The target was a polyketide cyclase / dehydrase and lipid transport protein from Mycobacteriaceae.

Target sequence: MARGRLEHTADIAAPPEAVAAFLADLVNYEALHPMLVNVRRVPGGTDGATRYLAPHRMRRCGMPIRFTCRVELRTDGPGDIVSHTRQRPGIEMWSTVTVRPHGAGSRLREHVDITAPRLLMNTVLRDGGASHAAMWENLRRHFED

Starting minibinder: GLPFKVIRGGRKFSPKVQAIVDEYQRAAAADPDDDPEYNVVIDVRGASQDAIEYALRNKLFFF

This is the structural model for those sequences.
Amino acid sequence: MARGRLEHTADIAAPPEAVAAFLADLVNYEALHPMLVNVRRVPGGTDGATRYLAPHRMRRCGMPIRFTCRVELRTDGPGDIVSHTRQRPGIEMWSTVTVRPHGAGSRLREHVDITAPRLLMNTVLRDGGASHAAMWENLRRHFED
Amino acid sequence: GLPFKVIRGGRKFSPKVQAIVDEYQRAAAADPDDDPEYNVVIDVRGASQDAIEYALRNKLFFF
Repeated sequence: MARGRLEHTADIAAPPEAVAAFLADLVNYEALHPMLVNVRRVPGGTDGATRYLAPHRMRRCGMPIRFTCRVELRTDGPGDIVSHTRQRPGIEMWSTVTVRPHGAGSRLREHVDITAPRLLMNTVLRDGGASHAAMWENLRRHFED
Repeated sequence: GLPFKVIRGGRKFSPKVQAIVDEYQRAAAADPDDDPEYNVVIDVRGASQDAIEYALRNKLFFF
């Protein structure tokens, strides 16, 4: 297993409490992430976390691909969203998103610790990094459009 | 079942493609969660051997 890290920052012209409330429910992420379909809450969350199944569907080189992540997501005080994501094969992500006042709006920071098979780590960093950057840009547009 | 499922409709892979699939199976088998709901499913039935090899070598099917 290899280890990796991703970090993102975004400024959003919206109140921090509205941004944090939106991100506290993974179902809302369907509006942000193009590959997510039919995100749903399931039983089994622990210690204040809600468990979700997050199916993904995509095509690459004309080949349909599907997989499902299991996500446990909780809030950890005002403006902190903490999650643990499992994805086959052997990929785990531990994410903290903080939303704080910044000027008249909000500053979002994301820190992700990743473990993954060595053969997949570079793809996870490249493609995971790109998809999360797109997700935060879509969040900004969602509040500012 | 296998944690990394390839739907190939009875087609055989070249030895090169099979070796890559086997490597993905080993990586997926290291995942302690064996629930088949979380298996990765790839449908290669409409793709040429070259397209399959290219996508698998370049890991074009994550995230």

All structures and binding outcomes here came from a structure prediction model, and none was measured experimentally.

## Mutant 1: I42K

I42K made predicted binding far weaker. Ile42, on the binder's second strand, had rested against target Ile65, and with lysine the model found no reliable docking arrangement. A charge was probably poorly tolerated at this hydrophobic contact. The starting sequence remained the working design.

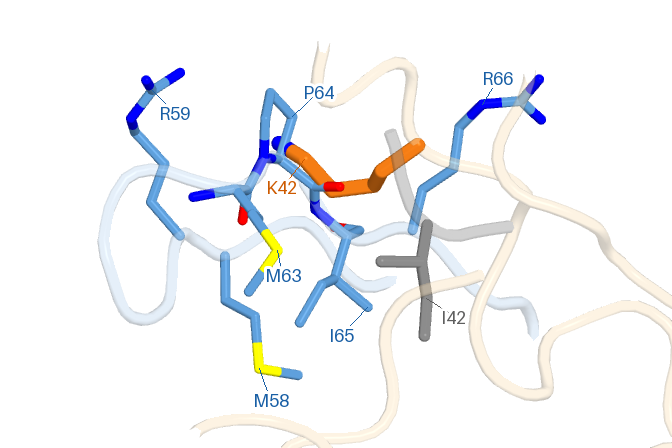
I42K laid onto the earlier pose, with the old side chain gray, the new one orange and target residues, including Met63, Ile65 and Arg66, blue. In every panel, a dashed line is a polar contact in that particular model; the text goes by what most predictions agree on, which may be fewer bonds.

## Mutant 2: D43L and A51E

With D43L and A51E, predicted affinity was far lower. Binder Asp43 had formed a backbone hydrogen bond with target Pro64, while binder Ala51 had grazed target Met63. The mutant could not be placed with confidence and was dropped, with neither substitution's share of the loss known.

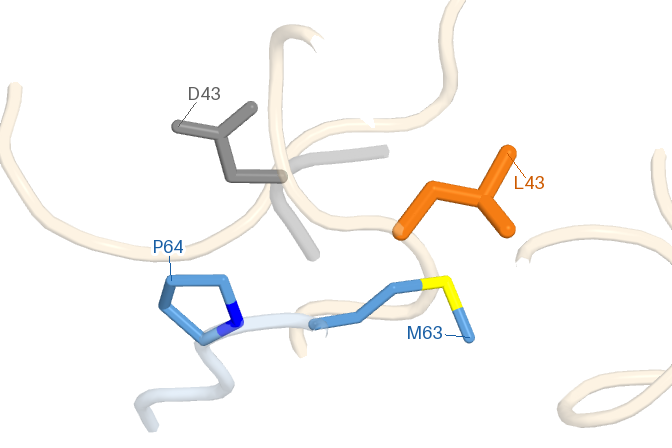
D43L overlaid on the earlier pose beside target Met63 and Pro64.

## Mutant 3: F62L

The modelled interaction got far stronger with F62L. Binder Phe62 had lain against target Pro89 and Leu120, whereas leucine only brushed a patch including Gln87, Ile91 and Val124. Elsewhere, binder Asp33 and Asp35 gained salt bridges to target Arg86 and Arg70, respectively, and binder Leu60 lost its backbone hydrogen bond to target Arg60. The benefit may therefore have been indirect. This became the working design.

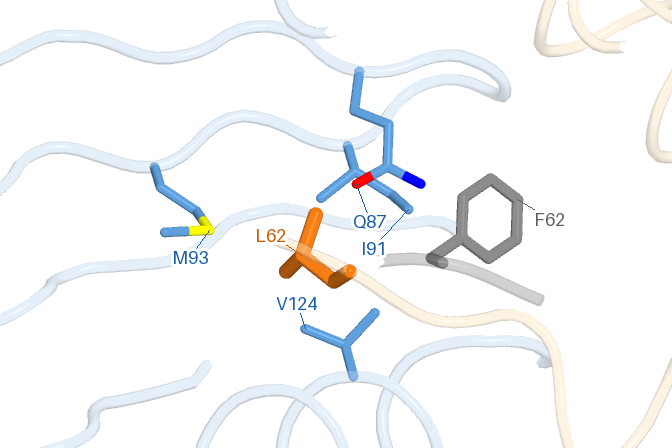
F62L near target Gln87, Ile91, Met93 and Val124, with the old binder laid onto the new pose.

## Mutant 4: D43W and V44Y

Predicted binding was much weaker after D43W and V44Y. Binder Asp43 and Val44 had contacted target Pro64 and Met63, respectively, but the mutant had no dependable pose. Two large aromatics may have crowded the strand's end, though their effects were not separated. Neither was kept.

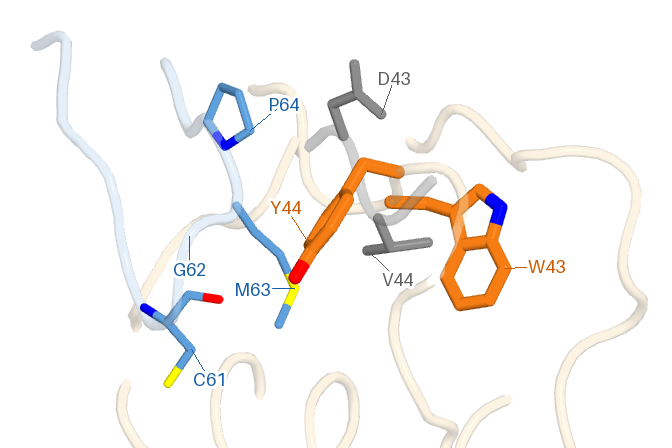
D43W and V44Y overlaid on the earlier pose along target Cys61 to Pro64.

## Mutant 5: D35G and D43E

Combining D35G with D43E lowered predicted affinity sharply. Glycine removed the carboxylate that had paired with target Arg70, and glutamate lengthened the side chain beside target Pro64. No trustworthy complex emerged, so the missing salt bridge was only one possible cause. Both were discarded.

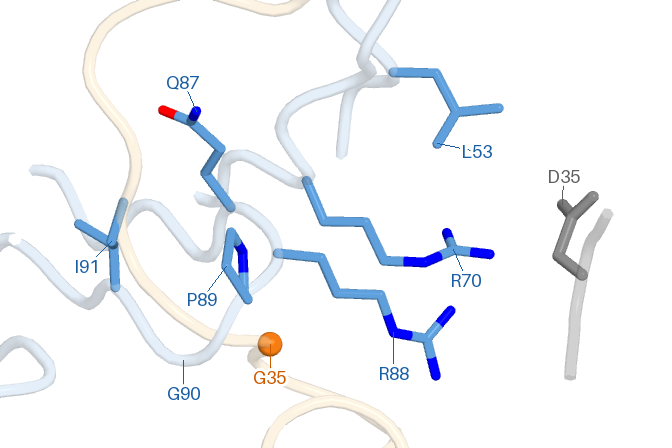
D35G overlaid on the earlier pose near target Leu53, Arg70 and Arg88.

## Mutant 6: Y24L

Y24L left predicted affinity about the same. On the binder's first helix, leucine covered target Pro89, Leu119 and Leu120 as tyrosine had, and binder Arg57 also reached Leu119. Hydrophobic bulk apparently sufficed without a ring or hydroxyl. The working design kept Tyr24.

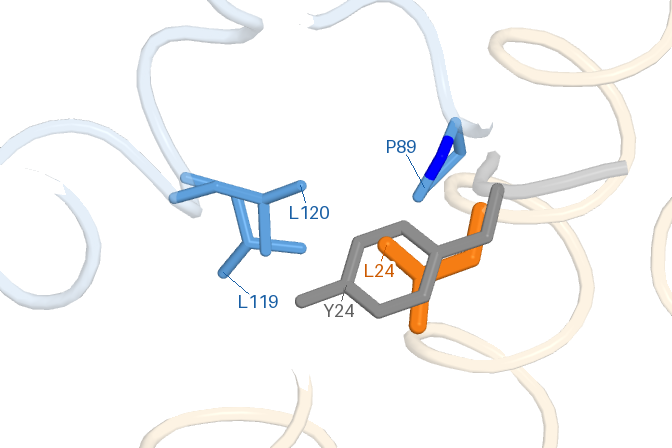
Y24L beside target Pro89, Leu119 and Leu120.

## Mutant 7: A55L

A55L raised predicted affinity. Ala55, on the binder's second helix, had scarcely reached target Cys61 and Met63, while leucine settled against Arg60 and Met63. The longer nonpolar side chain probably filled spare room beside the methionine and the arginine's aliphatic stem. It was carried forward with F62L.

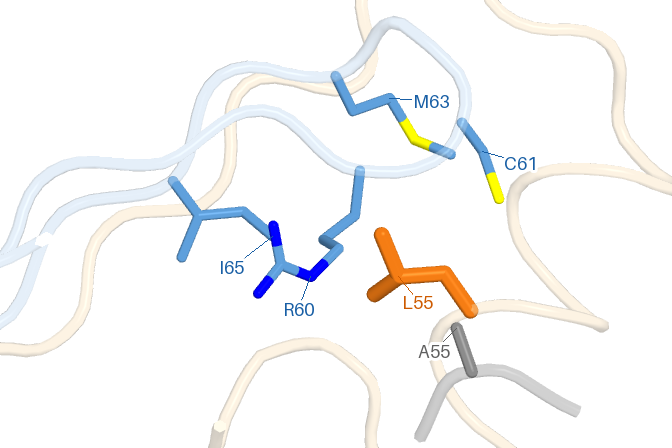
A55L among target Arg60, Cys61, Met63 and Ile65.

## Mutant 8: D43K

The modelled interaction got weaker with D43K. Lysine preserved both the packing and the backbone hydrogen bond with target Pro64, so local contacts did not explain the result. Farther away, binder Phe4, Tyr24 and Ala27 lost contact with target Pro89, although binder Asp31 and Asp35 gained interactions with target Arg88. Asp43 was retained.

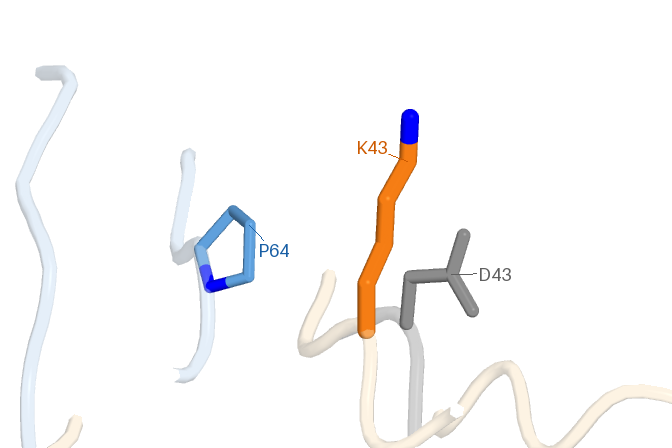
D43K next to target Pro64.

## Mutant 9: A28R

Predicted affinity fell steeply with A28R. Binder Ala28 had nestled against target Arg88 and Pro89, with a backbone hydrogen bond to Arg88. The new arginine still touched Arg88 but brought like charges together, and binder Phe4 and Ala27 came away from target Pro89. Repulsion and crowding were both plausible causes, and Ala28 stayed.

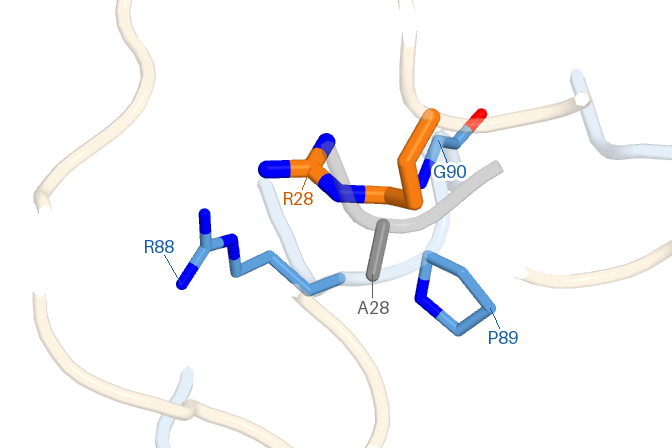
A28R beside target Arg88, Pro89 and Gly90.

## Mutant 10: I42S

I42S gave far weaker predicted binding. Without the isoleucine that had met target Ile65, the binder again lacked a reliable pose. Small, neutral serine fared like long, charged lysine, suggesting that lost hydrophobic packing was their shared problem. Ile42 was kept.

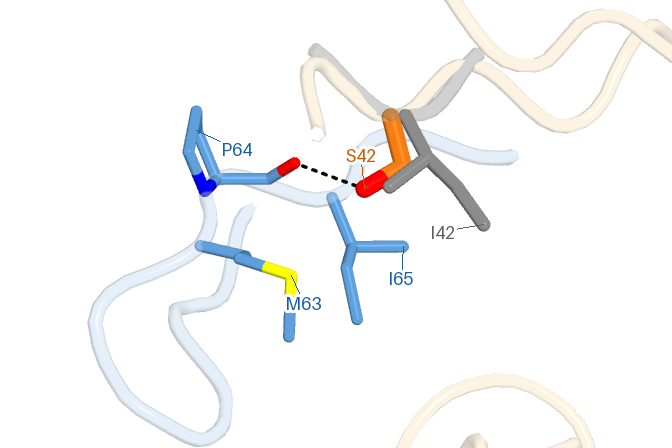
I42S near target Met63, Pro64 and Ile65.

## Mutant 11: A27L and L62F

Together, A27L and L62F strengthened the modelled interaction. Binder Leu27 kept alanine's contact with target Pro89 and extended to Pro117. The restored binder Phe62 sat against target Gln87 and Ile91, which leucine had only skimmed, and binder Asn39 gained a backbone hydrogen bond with target Thr68.

Phenylalanine now had different partners than at the start, so its value may have depended on context. Alternatively, Leu27 may have outweighed a cost of the reversal. Both substitutions entered the working design.

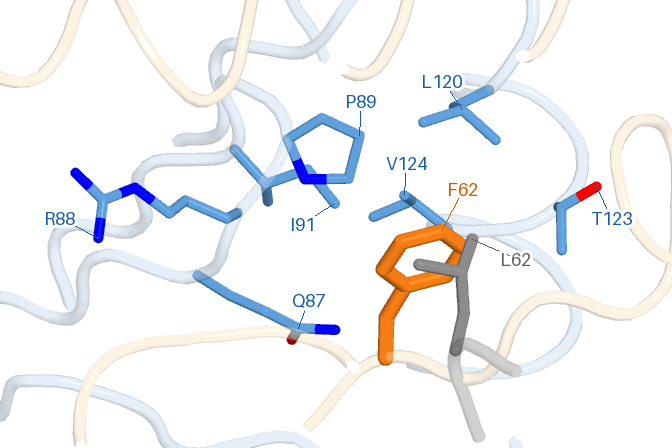
L62F amid target residues including Gln87, Pro89, Ile91 and Leu120.

## Mutant 12: D31S

Predicted binding was weaker for D31S. Asp31, in a binder loop, had made a salt bridge with target Arg86 and a backbone hydrogen bond with Arg88, whereas serine hardly reached either. This basic patch seemed to favor a negative charge, and the aspartate was retained.

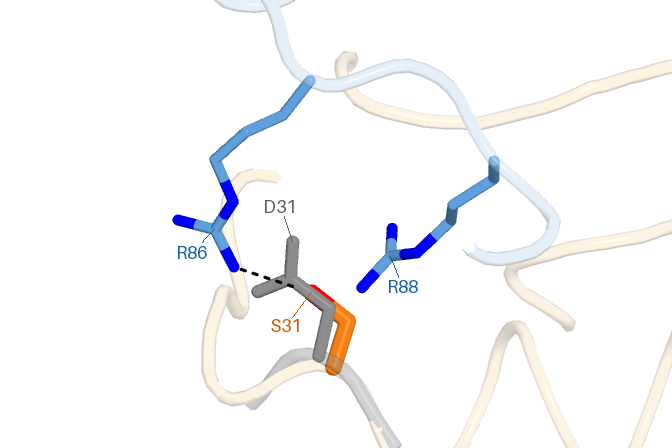
D31S near target Arg86 and Arg88.

## Mutant 13: L56E

L56E lowered predicted affinity. Binder Leu56 had made only glancing contact with target Leu120, and glutamate found no consistent partner. Binder Ile20 and Arg57 lost target Leu119, and binder Leu55 lost target Arg60, while other contacts formed. An indirect effect on the second helix's seating was possible. Leu56 stayed.

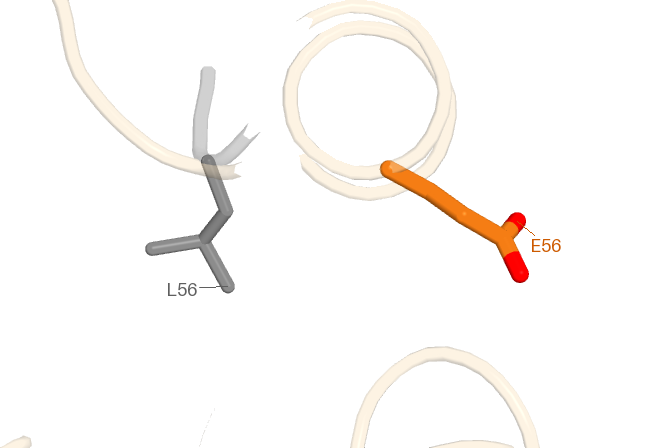
L56E with the old binder laid onto the new pose and no target residue near enough to draw.

## Mutant 14: Y38N and V41W

The modelled interaction got much weaker with Y38N and V41W. Binder Tyr38 had lain against target Arg70, Arg86 and Arg88, but asparagine made only light contacts. Binder Trp41 preserved valine's packing and backbone hydrogen bond with target Arg66. Aromatic rings pair well with arginines, making the lost tyrosine the likelier cause, although it was not tested alone. Neither substitution was adopted.

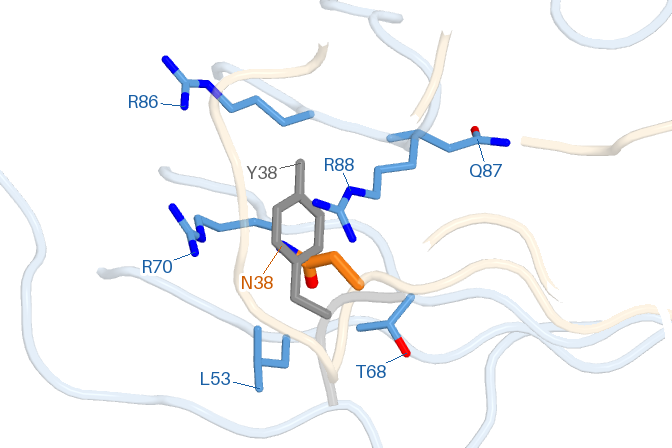
Y38N near target Thr68, Arg70, Arg86 and Arg88.

## Mutant 15: K59H

Predicted binding was essentially unchanged by K59H. Binder Lys59 had sat near the like charge of target Arg126, while histidine leaned on target Arg60. Any relief of repulsion may have been offset as binder Leu55 and Arg57 lost target Cys61 and Leu119, respectively. The working design kept Lys59.

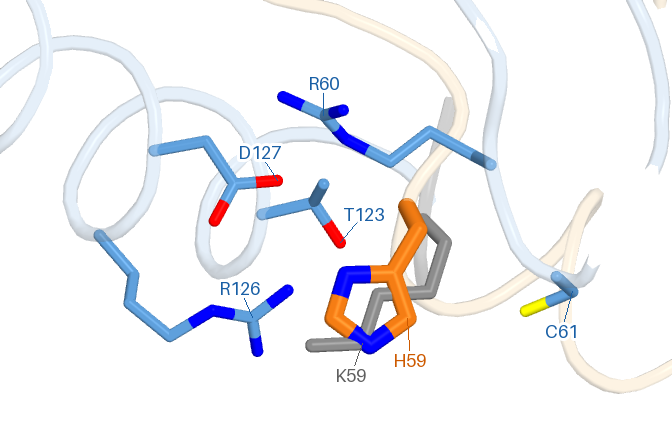
K59H with target Arg60, Cys61, Thr123, Arg126 and Asp127.

## Mutant 16: Y24H and A51S

Y24H with A51S gave far lower predicted affinity. Binder His24 held on to target Leu120 but gave up tyrosine's contacts with Pro89 and Leu119. Binder Ser51, like alanine, just grazed target Met63. Since leucine had been tolerated at position 24, histidine's polarity was a reasonable suspect, though serine could have contributed. Both were set aside.

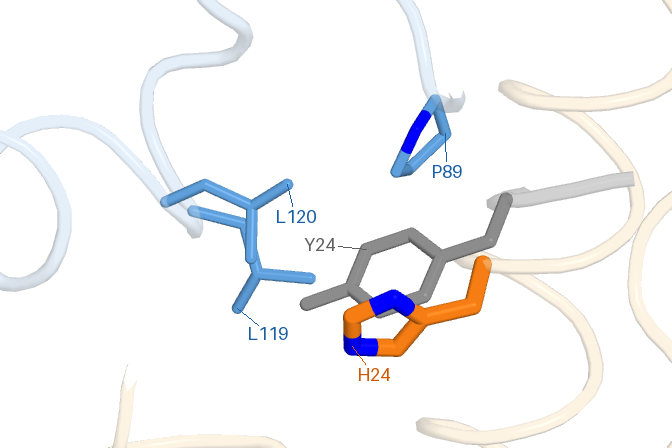
Y24H beside target Pro89, Leu119 and Leu120.

## Mutant 17: F61M

F61M weakened predicted binding. Binder Phe61 had contacted target Met35, Arg60 and Ser131, whereas methionine met Ile65 in a shifted pose. Binder Phe4 and Tyr24 also parted from target Pro89, despite new contacts elsewhere. The rigid ring may have helped orient the binder, and it was retained.

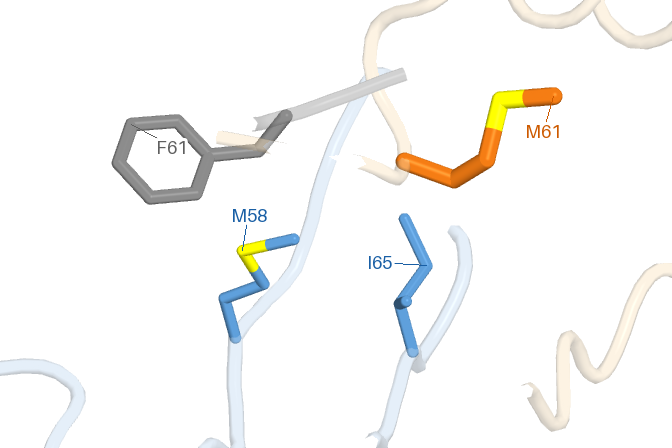
F61M near target Met58 and Ile65, with the old binder laid onto the new pose.

## Mutant 18: V40T and K59G

With V40T and K59G, predicted affinity stayed roughly level. Binder Thr40 kept valine's contact with target Phe67 and traded packing against Arg88 for a hydrogen bond to its backbone. Binder Gly59 removed the charge near target Arg126 and made a backbone hydrogen bond to Arg60. The two effects were either small or opposed, and neither substitution was carried forward.

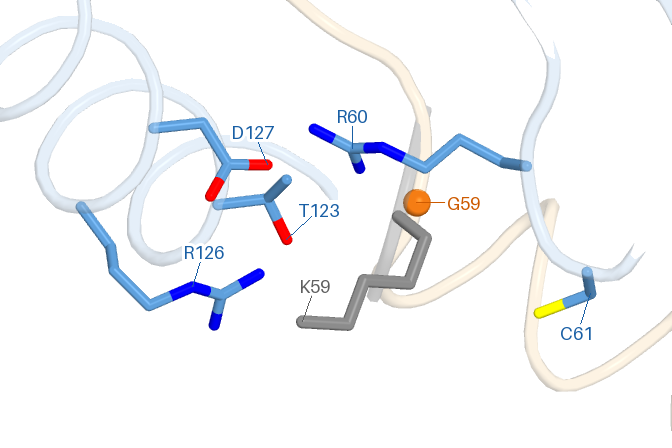
K59G with target Arg60, Cys61, Thr123, Arg126 and Asp127.

## Final design

The best design overall was mutant 11, with far stronger predicted binding than the start. Because position 62 had returned to phenylalanine, it differed only by A27L and A55L.

Final sequence: GLPFKVIRGGRKFSPKVQAIVDEYQRLAAADPDDDPEYNVVIDVRGASQDAIEYLLRNKLFFF

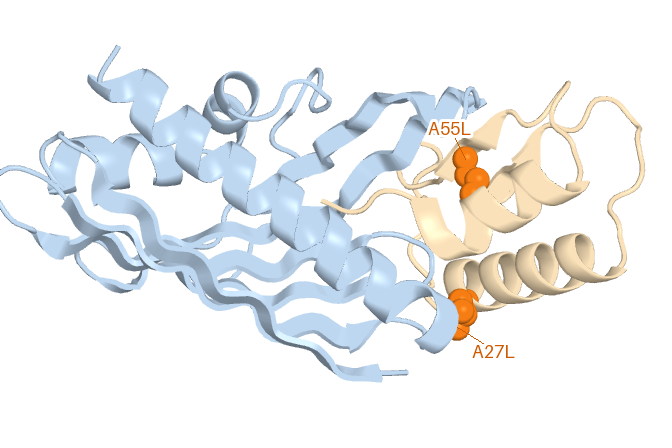
The final complex, with the target pale blue, the binder pale orange and the substituted Leu27 and Leu55 side chains as orange spheres.

## What the predictions favored

The predictions favored a binder strand, around positions 39 to 43, paired with the backbone of target Pro64, Arg66 and Thr68, with hydrophobic Ile42 facing target Ile65. Target Arg70, Arg86 and Arg88 suited an acidic binder loop carrying Asp31, Asp33 and Asp35, probably helped by aromatic Tyr38, with small Ala28 alongside.

Nonpolar packing supported these contacts: tyrosine or leucine at binder position 24 against target Pro89, Leu119 and Leu120, leucine at 55 against target Arg60 and Met63, and phenylalanine at 61. Binder Leu27 was favored as part of a pair, position 62 showed no settled preference, and position 59 tolerated change.

The predictions disfavored polar residues at binder position 42, arginine at 28, serine at 31, glutamate at 56 and methionine at 61. Every mutant replacing Asp43 also had weaker predicted binding, although only lysine was tried alone.